# Side-chain swaps in a minibinder against Bacillota acylphosphatase

Target, acylphosphatase from Bacillota: MRISCYAQASGRVQGVGFRYFVLREATQHGIGGWVRNCEDGSVQMLLQGEEEAVQLLLQRIREGTVWIQVENLTVQYPDNDTVPQEREFSIRY

Starting minibinder: HEHEHEHEHEREKMLVLRLFKLMDEDPDAQGPEFIKPMLKIFNMPMEGNPNPDQIIENVEKIKEKASEELKEKLEELLEELRKEAAQ

Modelled complex:
């Protein structure tokens, strides 16, 4: 089932390649949406795709990398039909 | 000697981290034209040593498209990367 997920990550998530990490993972798994840096140091994203693929991406985000350390990840699941559908994944500015 | 080798690769990893910080924080670095070369750098294996020649190649591609102010910052980073690659 195709879902939409808004997520916001905080911690060591800016200046460590996090947007590129999410872009790579989302693209590899057919997830549409976007990711952007927020002025408060957090990173916001929209993740759209098959539920299992989105949940796996969220798990990888929570795990992070040697440089990326997500201290908190909040998620919201709006009705998919109320969210504009993204055909690909992009970095927003 | 292996300790020194690890220190050299630690410096290369620190320089890559400086690149990500520079590109995230610099207002002149906020464009889609930088995505492909940044992805190539990001996709290098973390458990292995970075490939300095590929890092340098992709930073030069970023510099080609950068503003003059960003080019200056990237050239400083390239100088450090080339120095580490020569060791």
């Amino acid at each position: 089932m195709r879902i939409s997920c808004y997520a916001q990550a905080s911690g060591r998530v800016q200046g460590v390649g996090f947007r590129y990490f999410v872009l790579r993972e989302a693209t590899q798994h057919g997830i549409g949406g976007w990711v952007r840096n927020c002025e408060d140091g957090s990173v916001q994203m929209l993740l759209q795709g098959e539920e299992e693929a989105v949940q796996l991406l969220l798990q990888r985000i929570r795990e992070g990398t040697v440089w990326i350390q997500v201290e908190n990840l909040t998620v919201q699941y709006p009705d998919n039909d109320t969210v504009p559908q993204e055909r690909e994944f992009s970095i927003r500015y | 000697h292996e300790h020194e080798h690890e220190h050299e690769h630690e410096r290369e990893k620190m320089l890559v981290l400086r690149l990500f910080k520079l590109m995230d924080e610099d207002p002149d670095a906020q464009g889609p034209e930088f995505i492909k070369p940044m992805l190539k750098i990001f996709n290098m294996p973390m458990e292995g040593n970075p490939n300095p020649d590929q890092i340098i190649e992709n930073v030069e591609k970023i510099k080609e498209k950068a503003s003059e102010e960003l080019k200056e910052k990237l050239e400083e980073l390239l100088e450090e990367l080339r120095k580490e690659a020569a060791q």

All structures and binding changes described here were computed by a model, not measured.

## Round 1: F20I+Q30R+I35E

In our computational screen, F20I+Q30R+I35E was predicted to weaken binding and was discarded. Binder Phe20 had packed against target Val16, Gly17 and Tyr20, binder Gln30 had rested on target Tyr93, and binder Ile35 had grazed target Tyr20 and Leu23. The variant could not be placed reliably, and no single swap could be blamed.

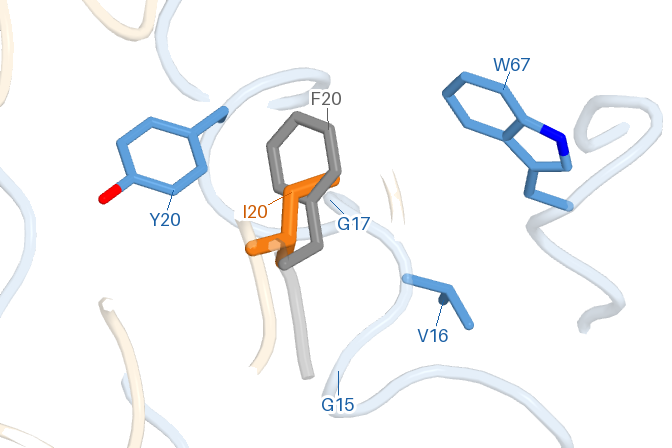
F20I, with the old side chain in gray, the new one in orange, and target Gly15, Val16, Gly17, Tyr20 and Trp67 in blue. These views use one predicted model apiece and draw its polar contacts as dashes; the text counts only contacts that most of the models share.

## Round 2: M14E

For this binder, M14E was modelled as binding-neutral and was not kept. Neither methionine nor glutamate at this first-helix position made a lasting target contact, which probably explains why the charge was tolerated.

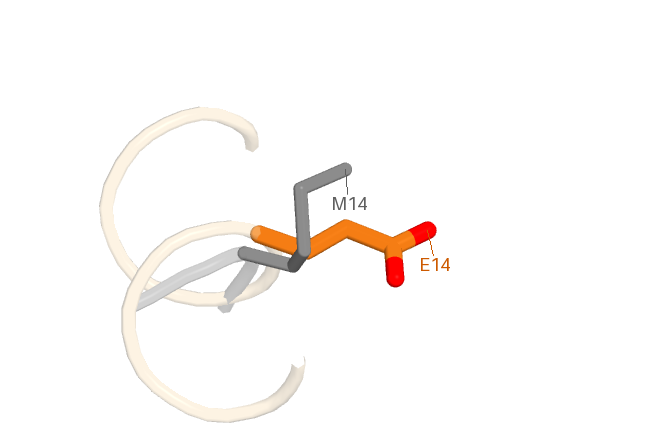
M14E, with no target residue near enough to be drawn.

## Round 3: F20Y

The model indicated that F20Y left the interface about as strong, and binder Phe20 stayed. The tyrosine preserved the packing against target Val16, Gly17 and Tyr20 and also reached Gly15. The shared aromatic ring seemed to do the work, with the hydroxyl adding little.

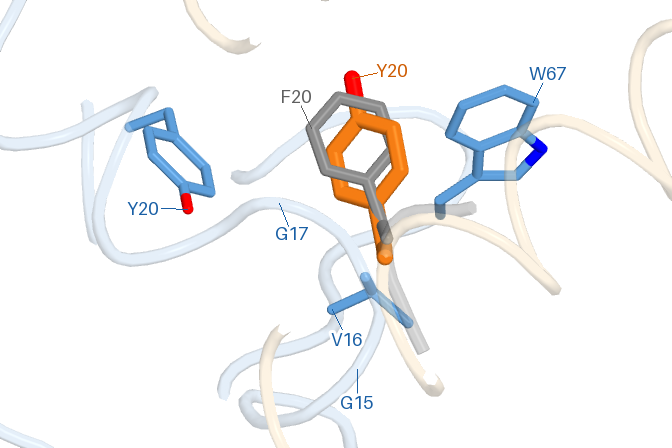
F20Y beside target Gly15, Val16, Gly17, Tyr20 and Trp67.

## Round 4: F20M+I35P+L39M

When F20M+I35P+L39M was put into the binder, predicted affinity fell sharply, and the set was dropped. It removed the ring of binder Phe20, put proline into the second helix and replaced binder Leu39, which had lain against target Tyr20. No dependable binding geometry emerged. Ring loss and helix distortion by proline were both plausible causes, but neither was isolated.

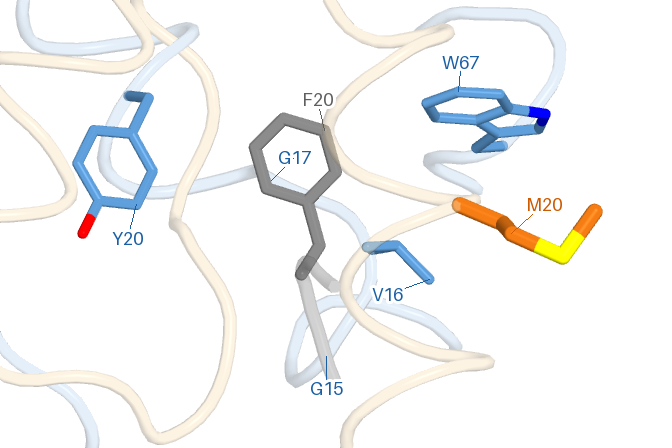
F20M, overlaid on the earlier design's pose, with target Gly15, Val16, Gly17, Tyr20 and Trp67.

## Round 5: M46D

Against the running best, M46D likely tied on predicted binding and was not adopted. Binder Met46, in the second helix, had only brushed target Trp67, and aspartate found no stable partner. Apparently little was lost with so marginal a contact.

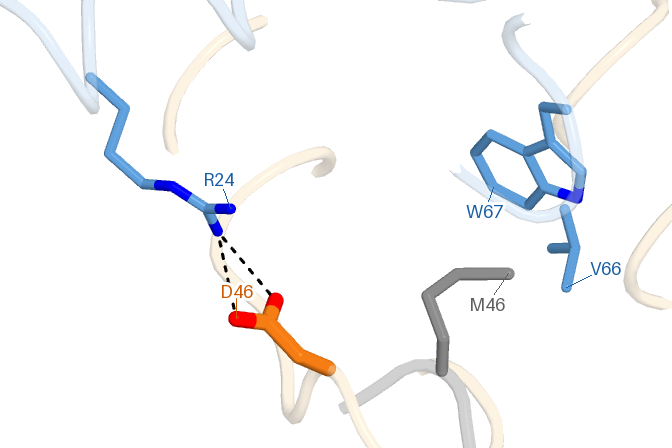
M46D with target Arg24, Val66 and Trp67.

## Round 6: G31I

For G31I, the computed verdict was a large loss, and glycine stayed. Binder Gly31 sat in a loop, just within reach of target Tyr93, and the isoleucine variant had no trustworthy placement. A branched side chain may have crowded the target or disfavored a backbone shape open to glycine.

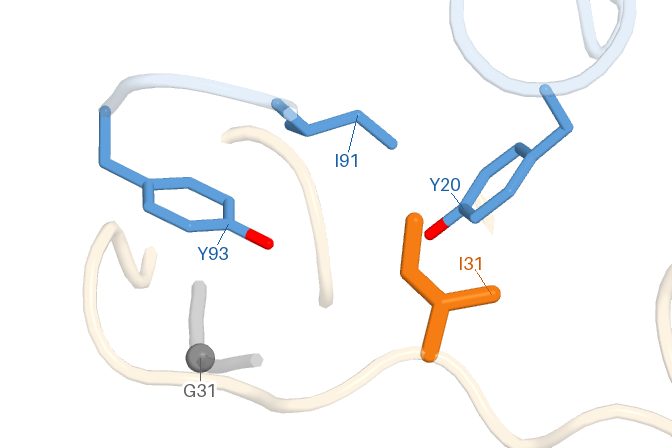
G31I, overlaid on the earlier design's pose, with target Tyr20, Ile91 and Tyr93.

## Round 7: G31W

In our screen, G31W was predicted to weaken binding greatly and was rejected. Again the complex could not be modelled with confidence. Similar results for aliphatic and aromatic replacements suggested that this binder loop tolerated little bulk at position 31.

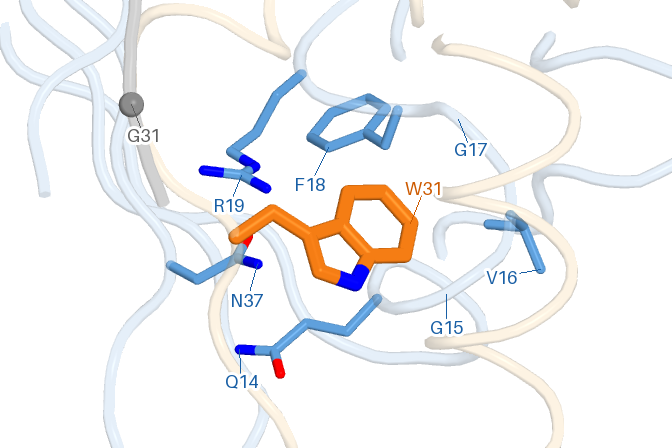
G31W, overlaid on the earlier design's pose, with target Gln14 through Arg19 and Asn37.

## Round 8: F20M+Q30H+S67P

For this binder, F20M+Q30H+S67P was predicted to hinder binding severely and was set aside. Binder Phe20 and Gln30 had both packed against the target, whereas Ser67, in a binder loop, had no persistent contact. With the variant's position uncertain, contacts could not explain the loss.

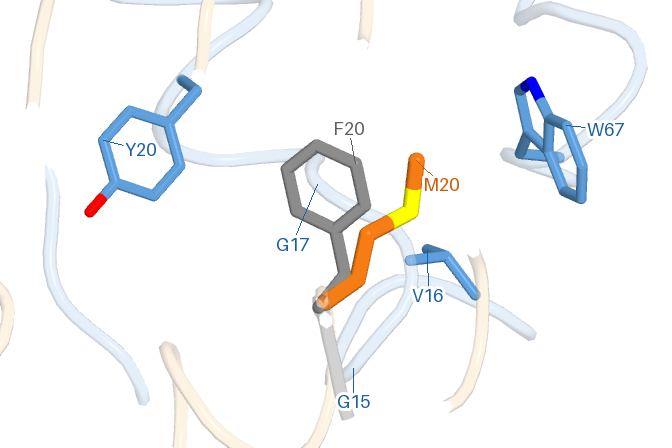
F20M near target Gly15, Val16, Gly17, Tyr20 and Trp67.

## Round 9: F20V+M23F+Q30I

According to the model, F20V+M23F+Q30I greatly weakened the interface, so the starting design remained the running best. In the binder, the swaps shrank Phe20, enlarged Met23 (which had skimmed target Arg19) and made Gln30 nonpolar. No reliable complex resulted. Every variant lacking an aromatic ring at binder position 20 had lost ground, although always alongside other swaps.

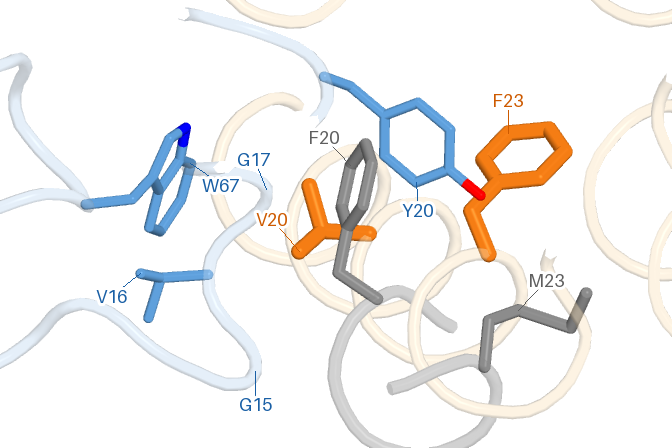
F20V and M23F with target Gly15, Val16, Gly17, Tyr20 and Trp67.

## Round 10: M38V

With M38V in the binder, predicted affinity fell, and methionine was retained. Valine at this second-helix position still met target Tyr20, but binder Phe20 lost its contact with that ring. Binder Phe42 also left target Arg24 and picked up target Trp67 and Ile68. The shorter, branched side chain may have shifted how the binder sat.

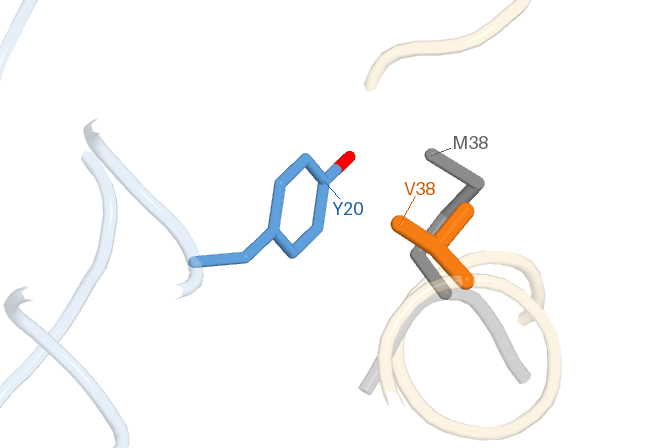
M38V beside target Tyr20.

## Round 11: L39M

Against the running best, L39M likely won on predicted binding by a wide margin, and it was carried forward. Binder Leu39 had packed only against target Tyr20, whereas methionine also engaged Leu23 and Arg24 on the same target helix. Its longer, flexible chain probably reached a surface that leucine could not. This swap had also been part of round 4, where its companions presumably masked any benefit.

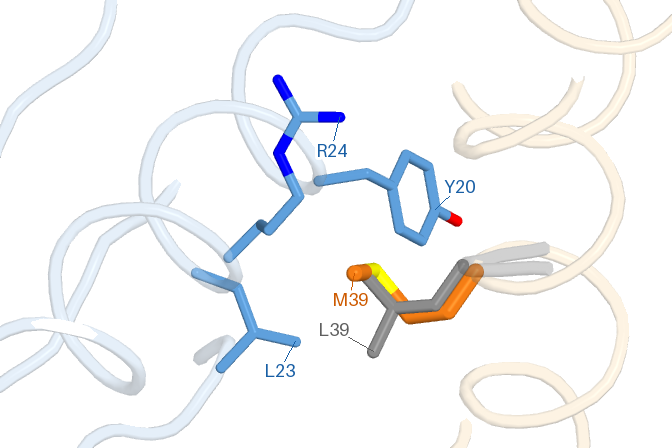
L39M with target Tyr20, Leu23 and Arg24.

## Round 12: P45I

The computed verdict on P45I was a gain, and the swap joined the running best. Binder Pro45, in the second helix, had made no sustained target contact. Isoleucine packed against target Trp67, and a salt bridge appeared between binder Glu47 and target Arg24. Besides adding hydrophobic contact, replacing proline may have regularized the helix and so positioned the glutamate.

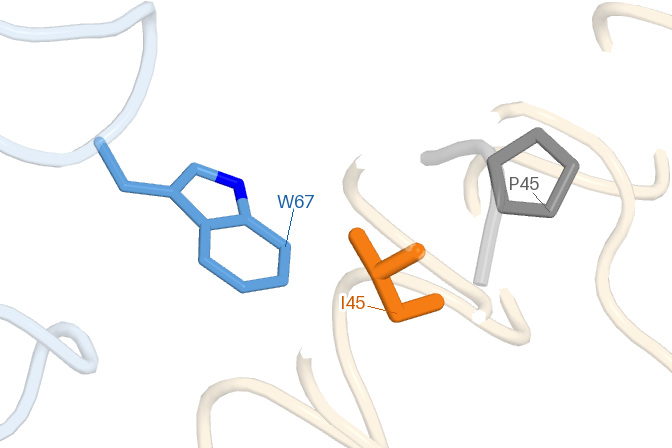
P45I beside target Trp67.

## Round 13: F42L

In our computational screen, F42L was predicted to leave binding about unchanged and was not kept. Binder Phe42, in the second helix, had touched target Gly17, Tyr20, Phe21 and Arg24, while leucine held only Tyr20 and Arg24. A smaller hydrophobic side chain seemed sufficient, though the contacts did not show why.

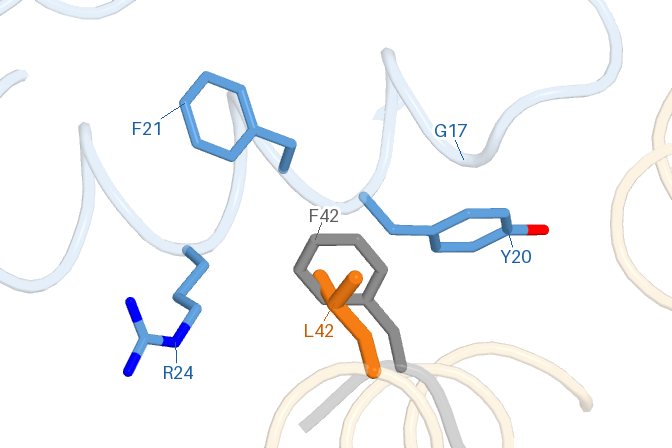
F42L with target Gly17, Tyr20, Phe21 and Arg24.

## Round 14: K13M+N43E+M46Y

For this binder, K13M+N43E+M46Y was predicted to help binding, and all three swaps were carried forward. Binder Met13, in the first helix, lay against target Trp67 as lysine had. Binder Asn43 had hydrogen-bonded to target Arg24, which glutamate only grazed.

Binder Met46 had by then settled against target Phe21 and Thr65. Tyrosine in its place packed against target Phe21 and Arg24 and hydrogen-bonded to Glu25. A ring bearing a hydroxyl plausibly suited this partly aromatic, partly charged patch, but the gain could be credited only to the set.

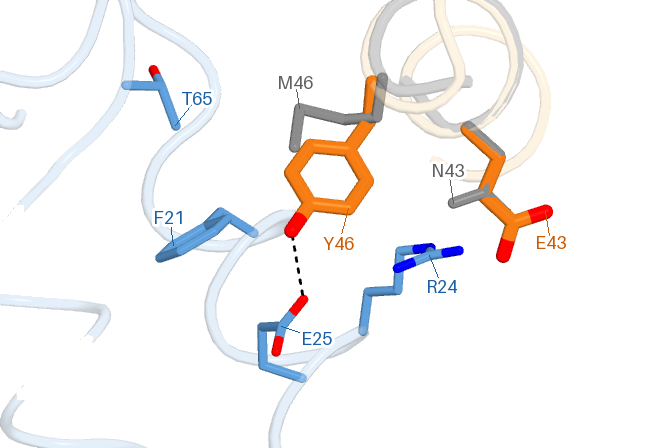
M46Y and N43E with target Phe21, Arg24, Glu25 and Thr65.

## Round 15: M39V

The model indicated that M39V weakened the interface, and binder Met39 stayed. Valine lost target Arg24 and scarcely reached Tyr20 and Leu23. Together with the earlier leucine comparison, this suggested that the position needed reach as well as hydrophobicity.

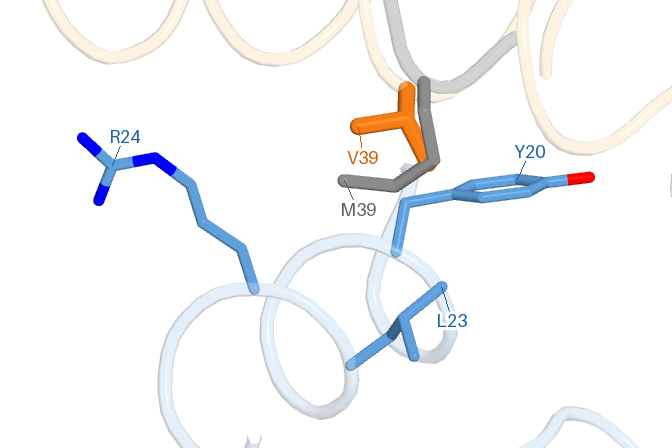
M39V with target Tyr20, Leu23 and Arg24.

## Round 16: P32D+F42L+Y46F

When P32D+F42L+Y46F was introduced, predicted affinity fell, and the set was discarded. Binder Asp32 hydrogen-bonded to target Tyr93, which proline had merely brushed. Binder Leu42 kept target Tyr20 and Phe21 but lost Arg24. Binder Phe46 kept target Phe21 and Arg24 but, lacking a hydroxyl, lost the hydrogen bond to Glu25. F42L alone had been neutral in an earlier background, so that missing bond was a reasonable suspect, though it was not tested separately.

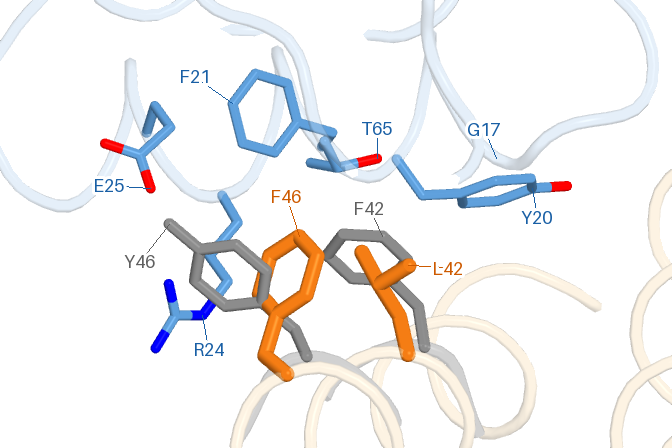
Y46F and F42L with target Gly17, Tyr20, Phe21, Arg24, Glu25 and Thr65.

## Round 17: M38R

Against the running best, M38R likely lost heavily on predicted binding and was rejected. Like methionine, arginine lay against target Tyr20, but it brought a positive charge close to target Arg19. Binder Phe20 lost its packing with target Tyr20, and binder Gly31 lost a backbone hydrogen bond to target Tyr93. Repulsion may thus have unsettled the neighboring interface.

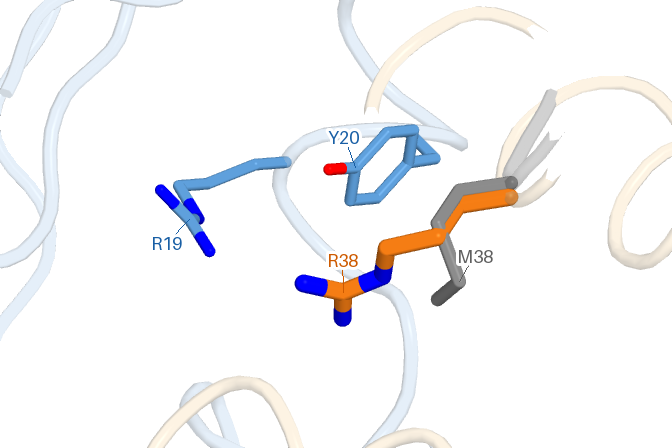
M38R beside target Arg19 and Tyr20.

## Round 18: F42R

For F42R, the computed verdict was a large loss, and phenylalanine stayed. Arginine retained target Tyr20 and Phe21 but not Arg24, and binder Tyr46 lost its contacts with target Phe21, Arg24 and Glu25. Since leucine had been tolerated here, the likelier cause was placing a positive charge near target Arg24, rather than removing the ring.

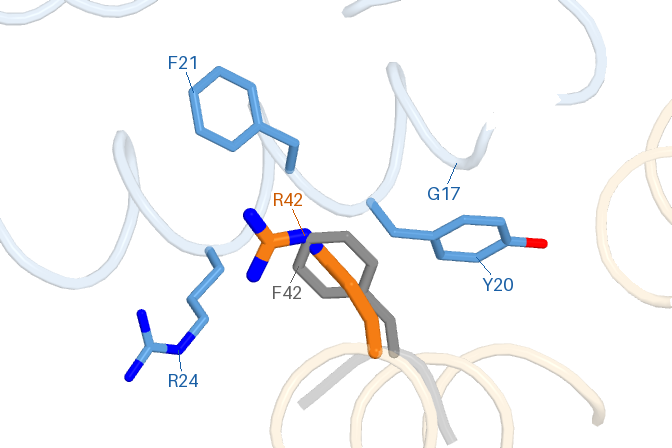
F42R with target Gly17, Tyr20, Phe21 and Arg24.

## Round 19: I35V

In our screen, I35V was predicted to leave binding about the same and was not adopted. Binder Ile35 rested by this stage on target Ile91. Valine did likewise, and binder Pro32 gained packing against target Tyr93. Either branched hydrophobic side chain appeared adequate.

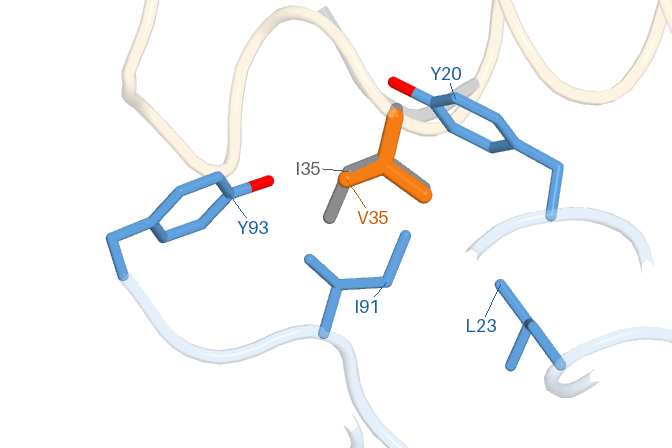
I35V with target Tyr20, Leu23, Ile91 and Tyr93.

## Final design and the target's preferences

The overall best design carried K13M+L39M+N43E+P45I+M46Y. It was predicted to bind far better than the start, and its interface was modelled with confidence.

Final sequence: HEHEHEHEHEREMMLVLRLFKLMDEDPDAQGPEFIKPMMKIFEMIYEGNPNPDQIIENVEKIKEKASEELKEKLEELLEELRKEAAQ

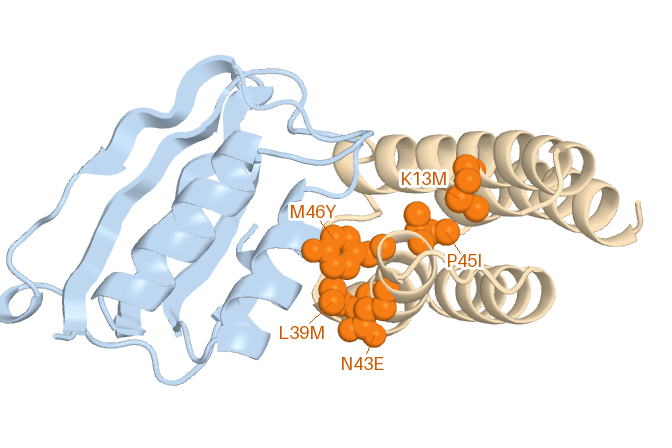
The whole final complex, with the target in pale blue, the binder in pale orange and side chains that differ from the start as orange spheres.

The predictions favored a largely hydrophobic face, formed by two binder helices and edged with polar contacts. On the binder's first helix, Met13, Val16 and Leu17 covered target Trp67, and position 20 accepted either phenylalanine or tyrosine against target Gly17 and Tyr20. Binder Asp24, never varied, formed a salt bridge with target Arg19 and hydrogen bonds to target Asn37 and the Gly15 backbone.

On the binder's second helix, the model preferred methionine at 38 and 39, both against target Tyr20, with the latter extending to target Leu23 and Arg24. Binder position 35 accepted isoleucine or valine, 42 accepted phenylalanine or leucine, and 45 did better with isoleucine reaching target Trp67. Binder Tyr46 and Glu47 paired with target Glu25 and Arg24, respectively, although neither contribution was isolated.

The predictions disfavored bulk at binder Gly31, short branched side chains at 38 and 39, and positive charge at 38 or 42, near the target's arginines. Less certainly, because other swaps always accompanied it, they also disfavored losing the aromatic ring at binder position 20.